# RuvA minibinder notebook: position by position along the interface

The target is RuvA, the Holliday junction branch migration complex subunit, from a Syntrophobacterales bacterium.

Target sequence: MIASLKGVLLHKSTNHIVVDVHGVGYGVIVPLGTFYNLPDIGGDVALVIHTQVAQDSVKLLGFLDHREKDLFRMLISISGIGPKLAINILSGISPEHLSGAISGGDLGRLVGIPGVGKKTAERMIFELKDKITTVISVETPAGDPDTMVKEDALSALINLGYKNTVAKDAIDRVYAERGGDVTLEALLPESLKILSG

Starting binder sequence: SKRRKILKKAFKDLKKAFKNRDKELALQILFYLAYQGDDEAFMFYARMWGYISPEDLEENEEEFFEQFEEFLEFLENQ

The two are predicted to dock like this:
Amino acid sequence: MIASLKGVLLHKSTNHIVVDVHGVGYGVIVPLGTFYNLPDIGGDVALVIHTQVAQDSVKLLGFLDHREKDLFRMLISISGIGPKLAINILSGISPEHLSGAISGGDLGRLVGIPGVGKKTAERMIFELKDKITTVISVETPAGDPDTMVKEDALSALINLGYKNTVAKDAIDRVYAERGGDVTLEALLPESLKILSG
Amino acid sequence: SKRRKILKKAFKDLKKAFKNRDKELALQILFYLAYQGDDEAFMFYARMWGYISPEDLEENEEEFFEQFEEFLEFLENQ
Repeated sequence: MIASLKGVLLHKSTNHIVVDVHGVGYGVIVPLGTFYNLPDIGGDVALVIHTQVAQDSVKLLGFLDHREKDLFRMLISISGIGPKLAINILSGISPEHLSGAISGGDLGRLVGIPGVGKKTAERMIFELKDKITTVISVETPAGDPDTMVKEDALSALINLGYKNTVAKDAIDRVYAERGGDVTLEALLPESLKILSG
Repeated sequence: SKRRKILKKAFKDLKKAFKNRDKELALQILFYLAYQGDDEAFMFYARMWGYISPEDLEENEEEFFEQFEEFLEFLENQ
């Protein structure tokens, strides 16, 4: 099995690359987060590799570090998550956000991932909740939960075209009314009602 | 900044995937953009989740492209 590759980037196509290692070109599939952080063609690249063997193919799946590879291996251990789905999960959600959603039991956030249904999301939480903190740092820089909810809501309102000051005022009003224990799912609609009235 | 360049590249790839009718790639890029903190992508993804589950979106290709075209028009008017 191939466990790592270090070489020169020969080709980039969205989430598929070729790495030249002393004259041998290895085709590697990578999560989109990894892909968009790779250097330009001709640059040096080092990847942690999972070798996926199937009846008719051998595929190399590449990761930036062992943390990401270990997370991939945890995902494929779950019934209903194959290598393709696991790569898709890791393409969108950061290891930190995935760990937070799993350890916090955030079923809604997991079900929002393409190809992940309620049953699969429940299995992710049940099977990985205790394991995932051993791969991903518990003290990831997510910050204070209330601050994150406010920042997410503010960003959404600004993106909808509201001015910063008006959006922040609406958010602060909803937050004050609810006593500080507010989810994004409640904060955003209530803020929009204030802004539209 | 490096993050802004990456997001611009990802949006360009998203538009290309849409033009090529590559539903799977378009969803991957949209999901990537949403979780990278791009507010337009996050709001579009949240709206789609509220109307159609992600599983249904994968099975309802024609509806996906109709709603995705709406999203691209929203981005062009920003």

Every structure and every ranking in these notes comes from a computer model's prediction; nothing here has been measured at the bench.

## Helix 2 and the start of helix 3

Trial 1 makes one edit to the baseline, meaning the best design so far: L to I at position 27. This binder residue sits on helix 2 and has no lasting contact with the target. The edited design ranks level with the baseline, which stays. The pose shifts, and I27 now rests against the target's P114. Leucine and isoleucine are equally greasy and similar in size, which probably explains why so little changes.

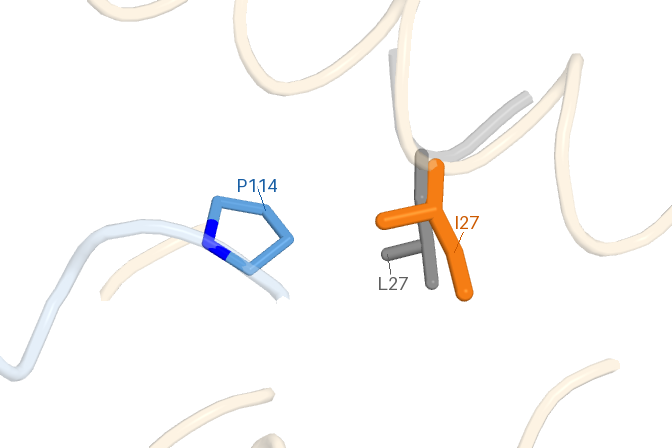
Close-up of L to I at position 27, with the old side chain in gray, the new one in orange and the target's P114 in blue. The close-ups each come from a single predicted structure, whose polar contacts are dashed; the text follows the consensus of the predictions, so the two can differ.

Trial 2 pairs D to Q at position 39 with F to S at position 74. D39, on helix 3, lies against the target's N159; F74, on helix 5, touches nothing on the target. Together the edits are expected neither to help nor to hurt, and the baseline stays. Q39 only grazes S155, A156 and N159, while S74 remains free of the target. Elsewhere, the binder's A46 gains contact with L188 and its Y45 loses G112. N159 carries no charge, so giving up the aspartate's charge there may cost little.

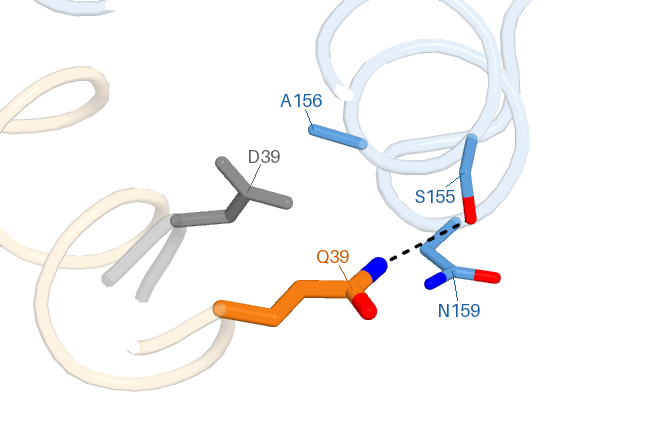
Close-up of D to Q at position 39, with the target's S155, A156 and N159.

## The middle of helix 2 and its helix 3 neighbor

Trial 3 changes Q to L at position 28 and F to E at position 74. On helix 2, Q28 hydrogen-bonds to the target's N15 and N88 and lies against L32 and N88. F74 is still out of reach of the target. The pair outperforms the baseline in silico and is carried forward. L28 gives up the hydrogen bonds but packs against L32, N88 and S91. The pose moves too, bringing the binder's F42 onto E151 and L154, and M43 onto L154. A greasy side chain probably suits L32 better than glutamine does, though this trial cannot separate the two edits.

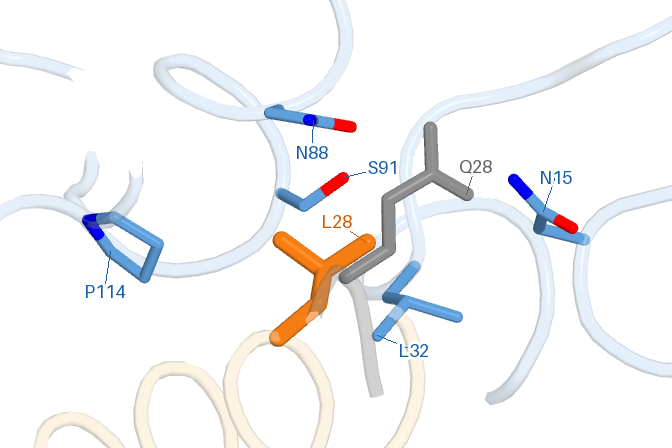
Close-up of Q to L at position 28, with the target's N15, L32, N88, S91 and P114.

Trial 4 edits helix 2 twice: L to I at position 27, and Y to D at position 35. In the current baseline L27 rests on P114, and Y35 lies against G92 and I93. Predicted affinity is higher, and both edits join the baseline. I27 keeps P114. D35 forms a salt bridge with R109, hydrogen-bonds to S94 (backbone and side chain) and to H97, and still touches I93 and H97. In the shifted pose, E24 gains N88 and P114, and L28 gains P114, while F31 loses I93 and P114 and F42 loses E151. The aspartate's negative charge beside R109 is a likely reason. The position 27 edit was neutral on the starting design, which points toward position 35 without proving it.

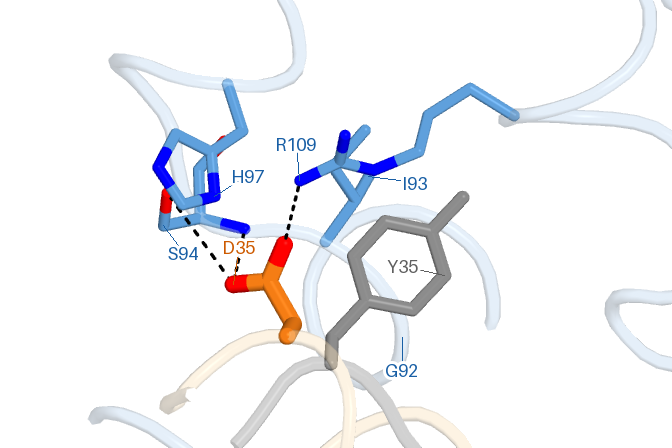
Close-up of Y to D at position 35, with the target's G92, I93, S94, H97 and R109.

Trial 5 tries F to Y at position 42. This helix 3 residue has no lasting target contact in the current baseline. The edit leaves the predicted ranking where it was, so it is not kept. Y42 finds no lasting contact either, although the binder's W49 now reaches G108. The added hydroxyl apparently has no partner on the target to reward it.

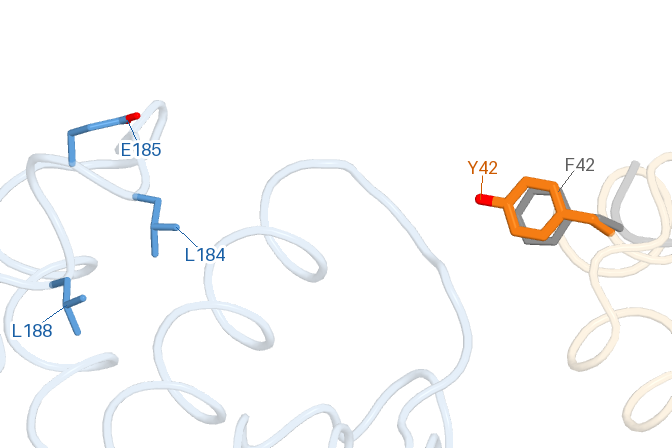
Close-up of F to Y at position 42, with the target's L184, E185 and L188.

Trial 6 changes I to L at position 29, on helix 2. I29 just brushes the target's T14, L32 and Y36. The edit is predicted to stabilize the complex, and L29 enters the baseline. It now packs properly against L32 and Y36. Because this is a single edit, the predicted gain belongs to it. The two side chains have the same atoms in a different branching pattern, so the benefit probably comes from shape rather than added greasiness.

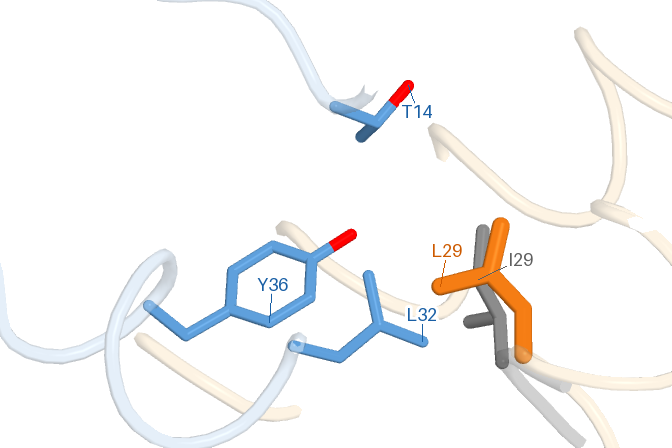
Close-up of I to L at position 29, with the target's T14, L32 and Y36.

## Helix 1, helix 4 and the core of helix 2

Trial 7 combines I to P at position 6 with L to R at position 57. I6, on helix 1, packs against the target's Y36; L57, on helix 4, packs against G112. The result is a tie with the baseline, which stays. P6 has only a faint touch on Y36, and R57 only grazes G112, I113, P114 and G115. In the shifted pose W49 reaches G108. That may offset some of the weakened packing, but the contacts do not settle why the ranking holds.

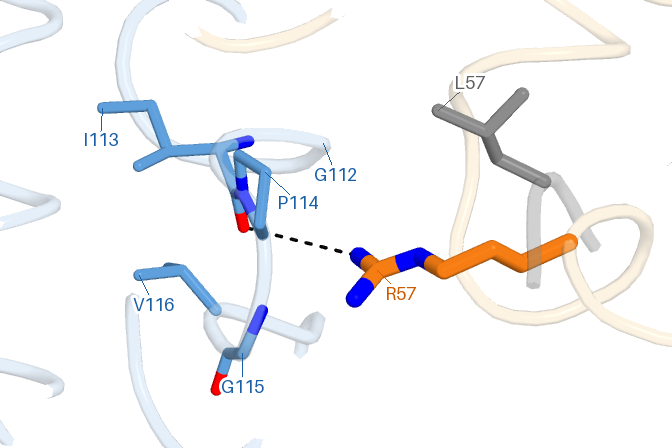
Close-up of L to R at position 57, with the old binder laid onto the new pose and the target's G112, I113, P114, G115 and V116.

Trial 8 puts two aromatic rings side by side on helix 2: L to F at position 28 and L to F at position 29. L28 packs against the target's N88 and P114, and L29 against L32 and Y36. The design ranks far worse, and the baseline stays. The model no longer settles on a dependable placement for the binder, so no new contacts can be read for either residue. Phenylalanine is bulkier than leucine, and two together probably crowd this surface; which one does more harm is unknown.

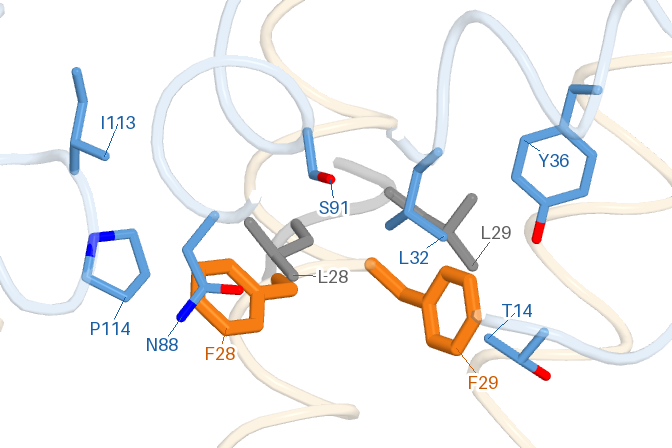
Close-up of L to F at positions 28 and 29, with the target's T14, L32, Y36, N88, S91, I113 and P114.

Trial 9 edits D to S at position 35 and G to D at position 50. D35 holds R109 by a salt bridge, hydrogen-bonds to S94 and H97, and packs on I93, H97 and R109. G50, on helix 3, has no target contact. This pair underperforms in silico and is dropped. S35 touches only G92, and D50 touches nothing. The pose shifts: E24 loses N88 and P114 and L28 loses P114, while D13 gains T14, F31 gains P114 and Y45 hydrogen-bonds to the backbone of G112. Serine has no charge to offer R109, a probable part of the loss, though position 50 changed as well.

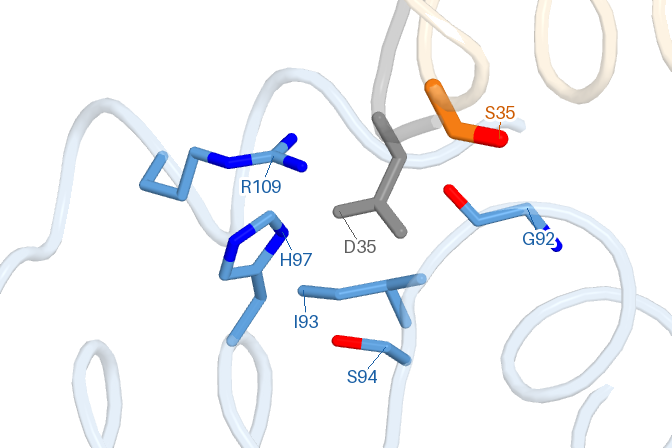
Close-up of D to S at position 35, with the target's G92, I93, S94, H97 and R109.

## Polar contacts at Y36 and K84, and the helix 4 edge

Trial 10 pairs D to G at position 13 with L to I at position 28. D13, on helix 1, hydrogen-bonds to the target's Y36, and L28 packs against N88 and P114. Predicted affinity is lower, so neither edit is kept. G13 merely skims T14 and Y36. I28 in fact touches more, reaching L32, N88, S91 and P114, and the binder's K9 forms a salt bridge with the target's D40 while sitting near the like-charged K12. Glycine has no side chain with which to replace the bond to Y36, a plausible cause, but the edits are not separated.

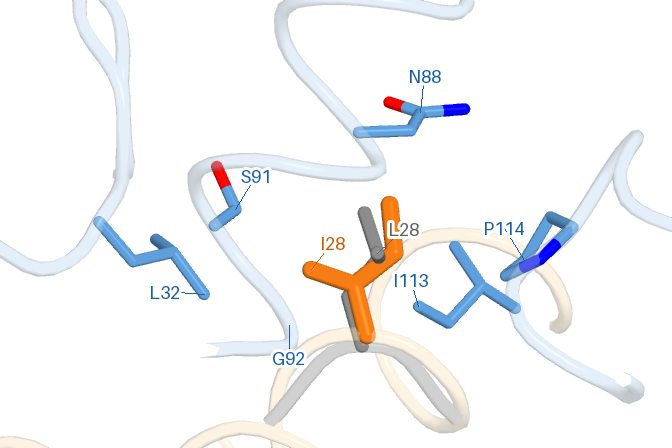
Close-up of L to I at position 28, with the target's L32, N88, S91, G92, I113 and P114.

Trial 11 replaces P with Q at position 54. P54, on helix 4, packs against the target's V111. The ranking does not move, and the baseline stays. Q54 has no lasting target contact, and the pose shifts. The packing on V111 seems to be worth little in the prediction.

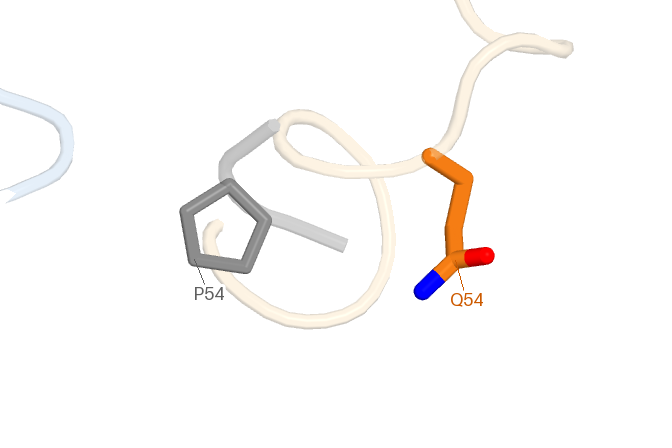
Close-up of P to Q at position 54, with the old binder laid onto the new pose and no target residue near enough to draw.

Trial 12 makes two edits on helix 2: E to D at position 24 and Y to R at position 32. E24 forms a salt bridge with the target's K84, hydrogen-bonds to N88 and rests on P114. Y32 packs against L32, G33 and Y36. The pair is predicted to destabilize the complex, and the baseline stays. D24 keeps only P114. R32 hydrogen-bonds to the backbone of L90 and S91 but leaves its old packing, while L25 moves onto L32. Aspartate is shorter than glutamate and may fall short of K84, yet the arginine could be equally to blame.

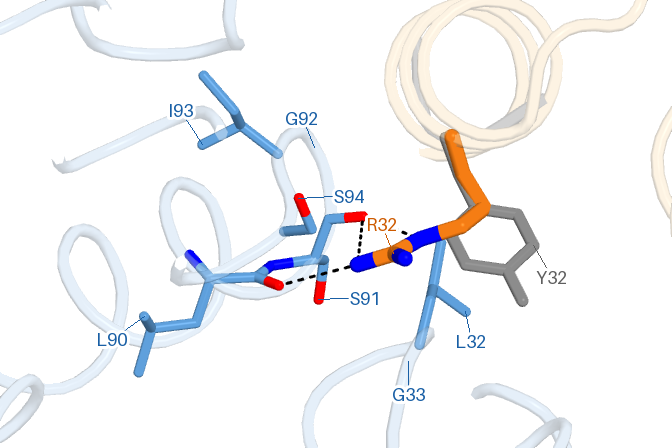
Close-up of Y to R at position 32, with the target's L32, G33, L90, S91, G92, I93 and S94.

## Positions off the interface, and the aromatic contacts

Trial 13 changes F to V at position 18, on helix 1, and E to K at position 66, on helix 5. Neither old residue contacts the target. The design ranks better, and both edits are carried forward. V18 and K66 make no target contact either. The pose shifts and W49 now packs against G112, but that alone does not explain the gain, nor can it be assigned to one edit.

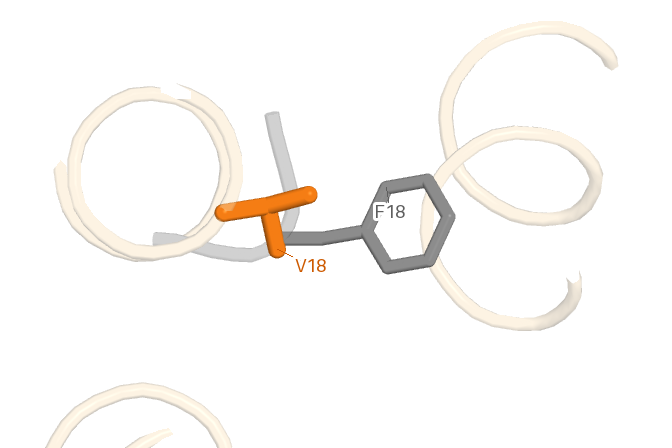
Close-up of F to V at position 18, with no target residue near enough to draw.

Trial 14 isolates Y to F at position 32. Y32 packs against the target's L32 and Y36. In silico the two versions are equals, and the baseline stays. F32 keeps both contacts despite a shift in the pose. The tyrosine's hydroxyl makes no hydrogen bond to the target here, so its loss probably matters little.

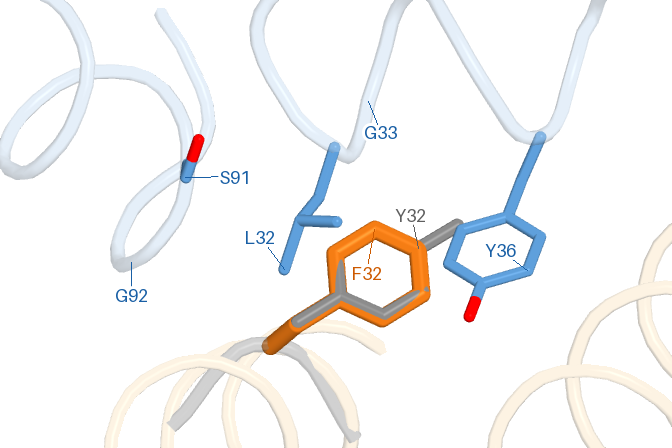
Close-up of Y to F at position 32, with the target's L32, G33, Y36, S91 and G92.

Trial 15 edits helix 1 twice: R to E at position 4 and K to R at position 8. Neither residue touches the target. No change in affinity is predicted, and the baseline stays. E4 and R8 remain clear of the target, while M43 gains contact with K163. With both side chains away from the interface, a flat result is unsurprising.

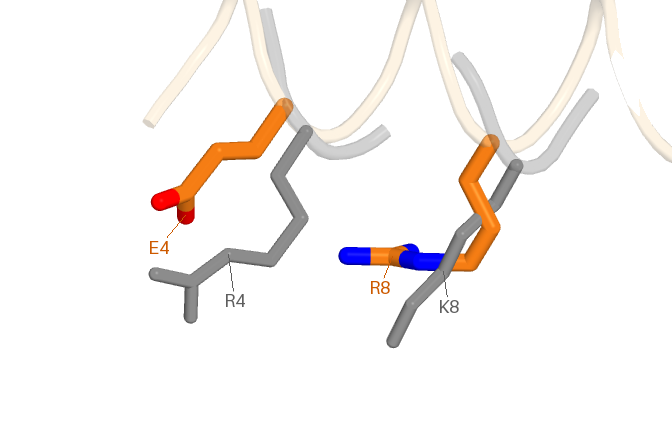
Close-up of R to E at position 4 and K to R at position 8, with no target residue near enough to draw.

Trial 16 joins Y to F at position 32 with W to H at position 49. Y32 packs on L32 and Y36; W49, on helix 3, packs on G112. The double edit is expected to hurt, and it is not kept. F32 holds L32, G33 and Y36, but H49 has no lasting contact. Since the position 32 edit alone was neutral on this same baseline, suspicion falls on position 49, where histidine's smaller, more polar ring probably cannot replace tryptophan.

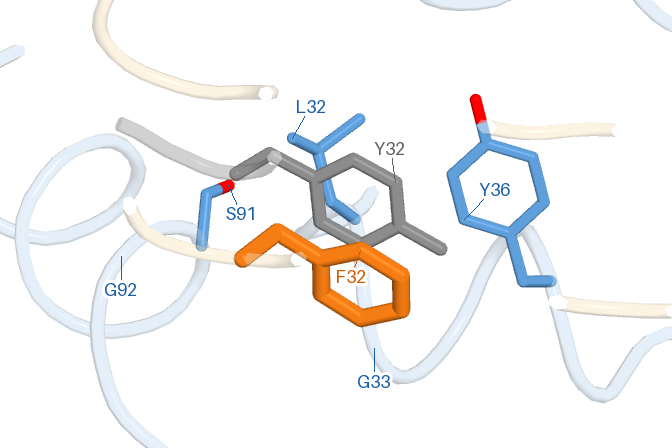
Close-up of Y to F at position 32, with the target's L32, G33, Y36, S91 and G92.

Trial 17 repeats Y to F at position 32, now with A to K at position 46. Y32 packs on L32 and Y36, and A46, on helix 3, has no target contact. The pair ranks on a par with the baseline, which stays. F32 packs on L32, G33 and Y36, and K46 touches nothing. The lysine's charge finds no partner on the target, in keeping with the flat result.

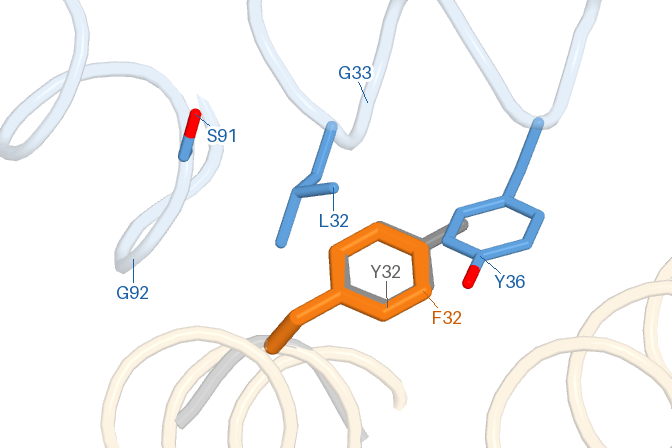
Close-up of Y to F at position 32, with the target's L32, G33, Y36, S91 and G92.

## The final design

The overall best is the baseline set in trial 13. It carries I27, L28, L29, D35, V18, K66 and E74, and is predicted to rank far better than the starting design.

Final binder sequence: SKRRKILKKAFKDLKKAVKNRDKELAILLLFYLADQGDDEAFMFYARMWGYISPEDLEENEEEFFKQFEEFLEELENQ

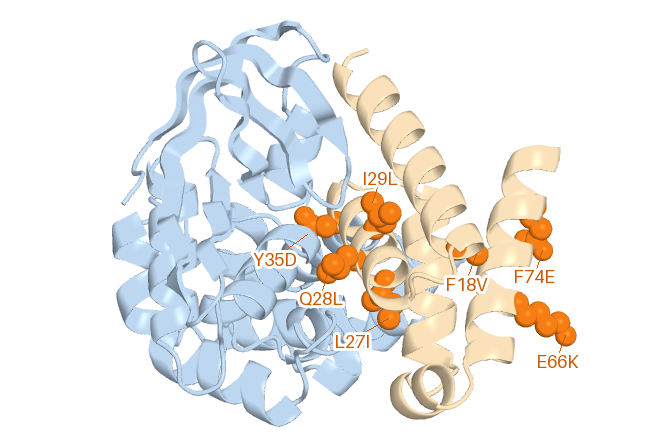
The whole final complex, with the target in pale blue, the binder in pale orange and the side chains that differ from the start as orange spheres.

## What this target wants from a binder

The predictions favor a binder whose helix 2 carries most of the interface. Position 29 has the clearest lesson: leucine outranks isoleucine against the target's L32 and Y36. Position 28 also seems to favor leucine, near N88 and P114, though each of its trials included another edit. Phenylalanine at both positions is best avoided. Position 27 accepts leucine or isoleucine beside P114.

Position 35 appears to want aspartate, which hydrogen-bonds to S94 and H97; its salt bridge with R109 is not retained in the final model. Tyrosine and serine both fared worse there, in paired edits. Position 32 wants an aromatic ring on L32 and Y36, with tyrosine and phenylalanine equivalent and arginine doubtful. At position 49, tryptophan on G112 looks worth keeping, and histidine is a poor substitute.

Keeping glutamate at position 24 for K84 and N88, and aspartate at position 13 for Y36, is the cautious choice, since the designs that lost them ranked worse, though never through those edits alone. Positions 6, 54 and 57 appear more forgiving. Residues away from the target can still matter, as positions 18 and 66 suggest, for reasons the contacts do not reveal.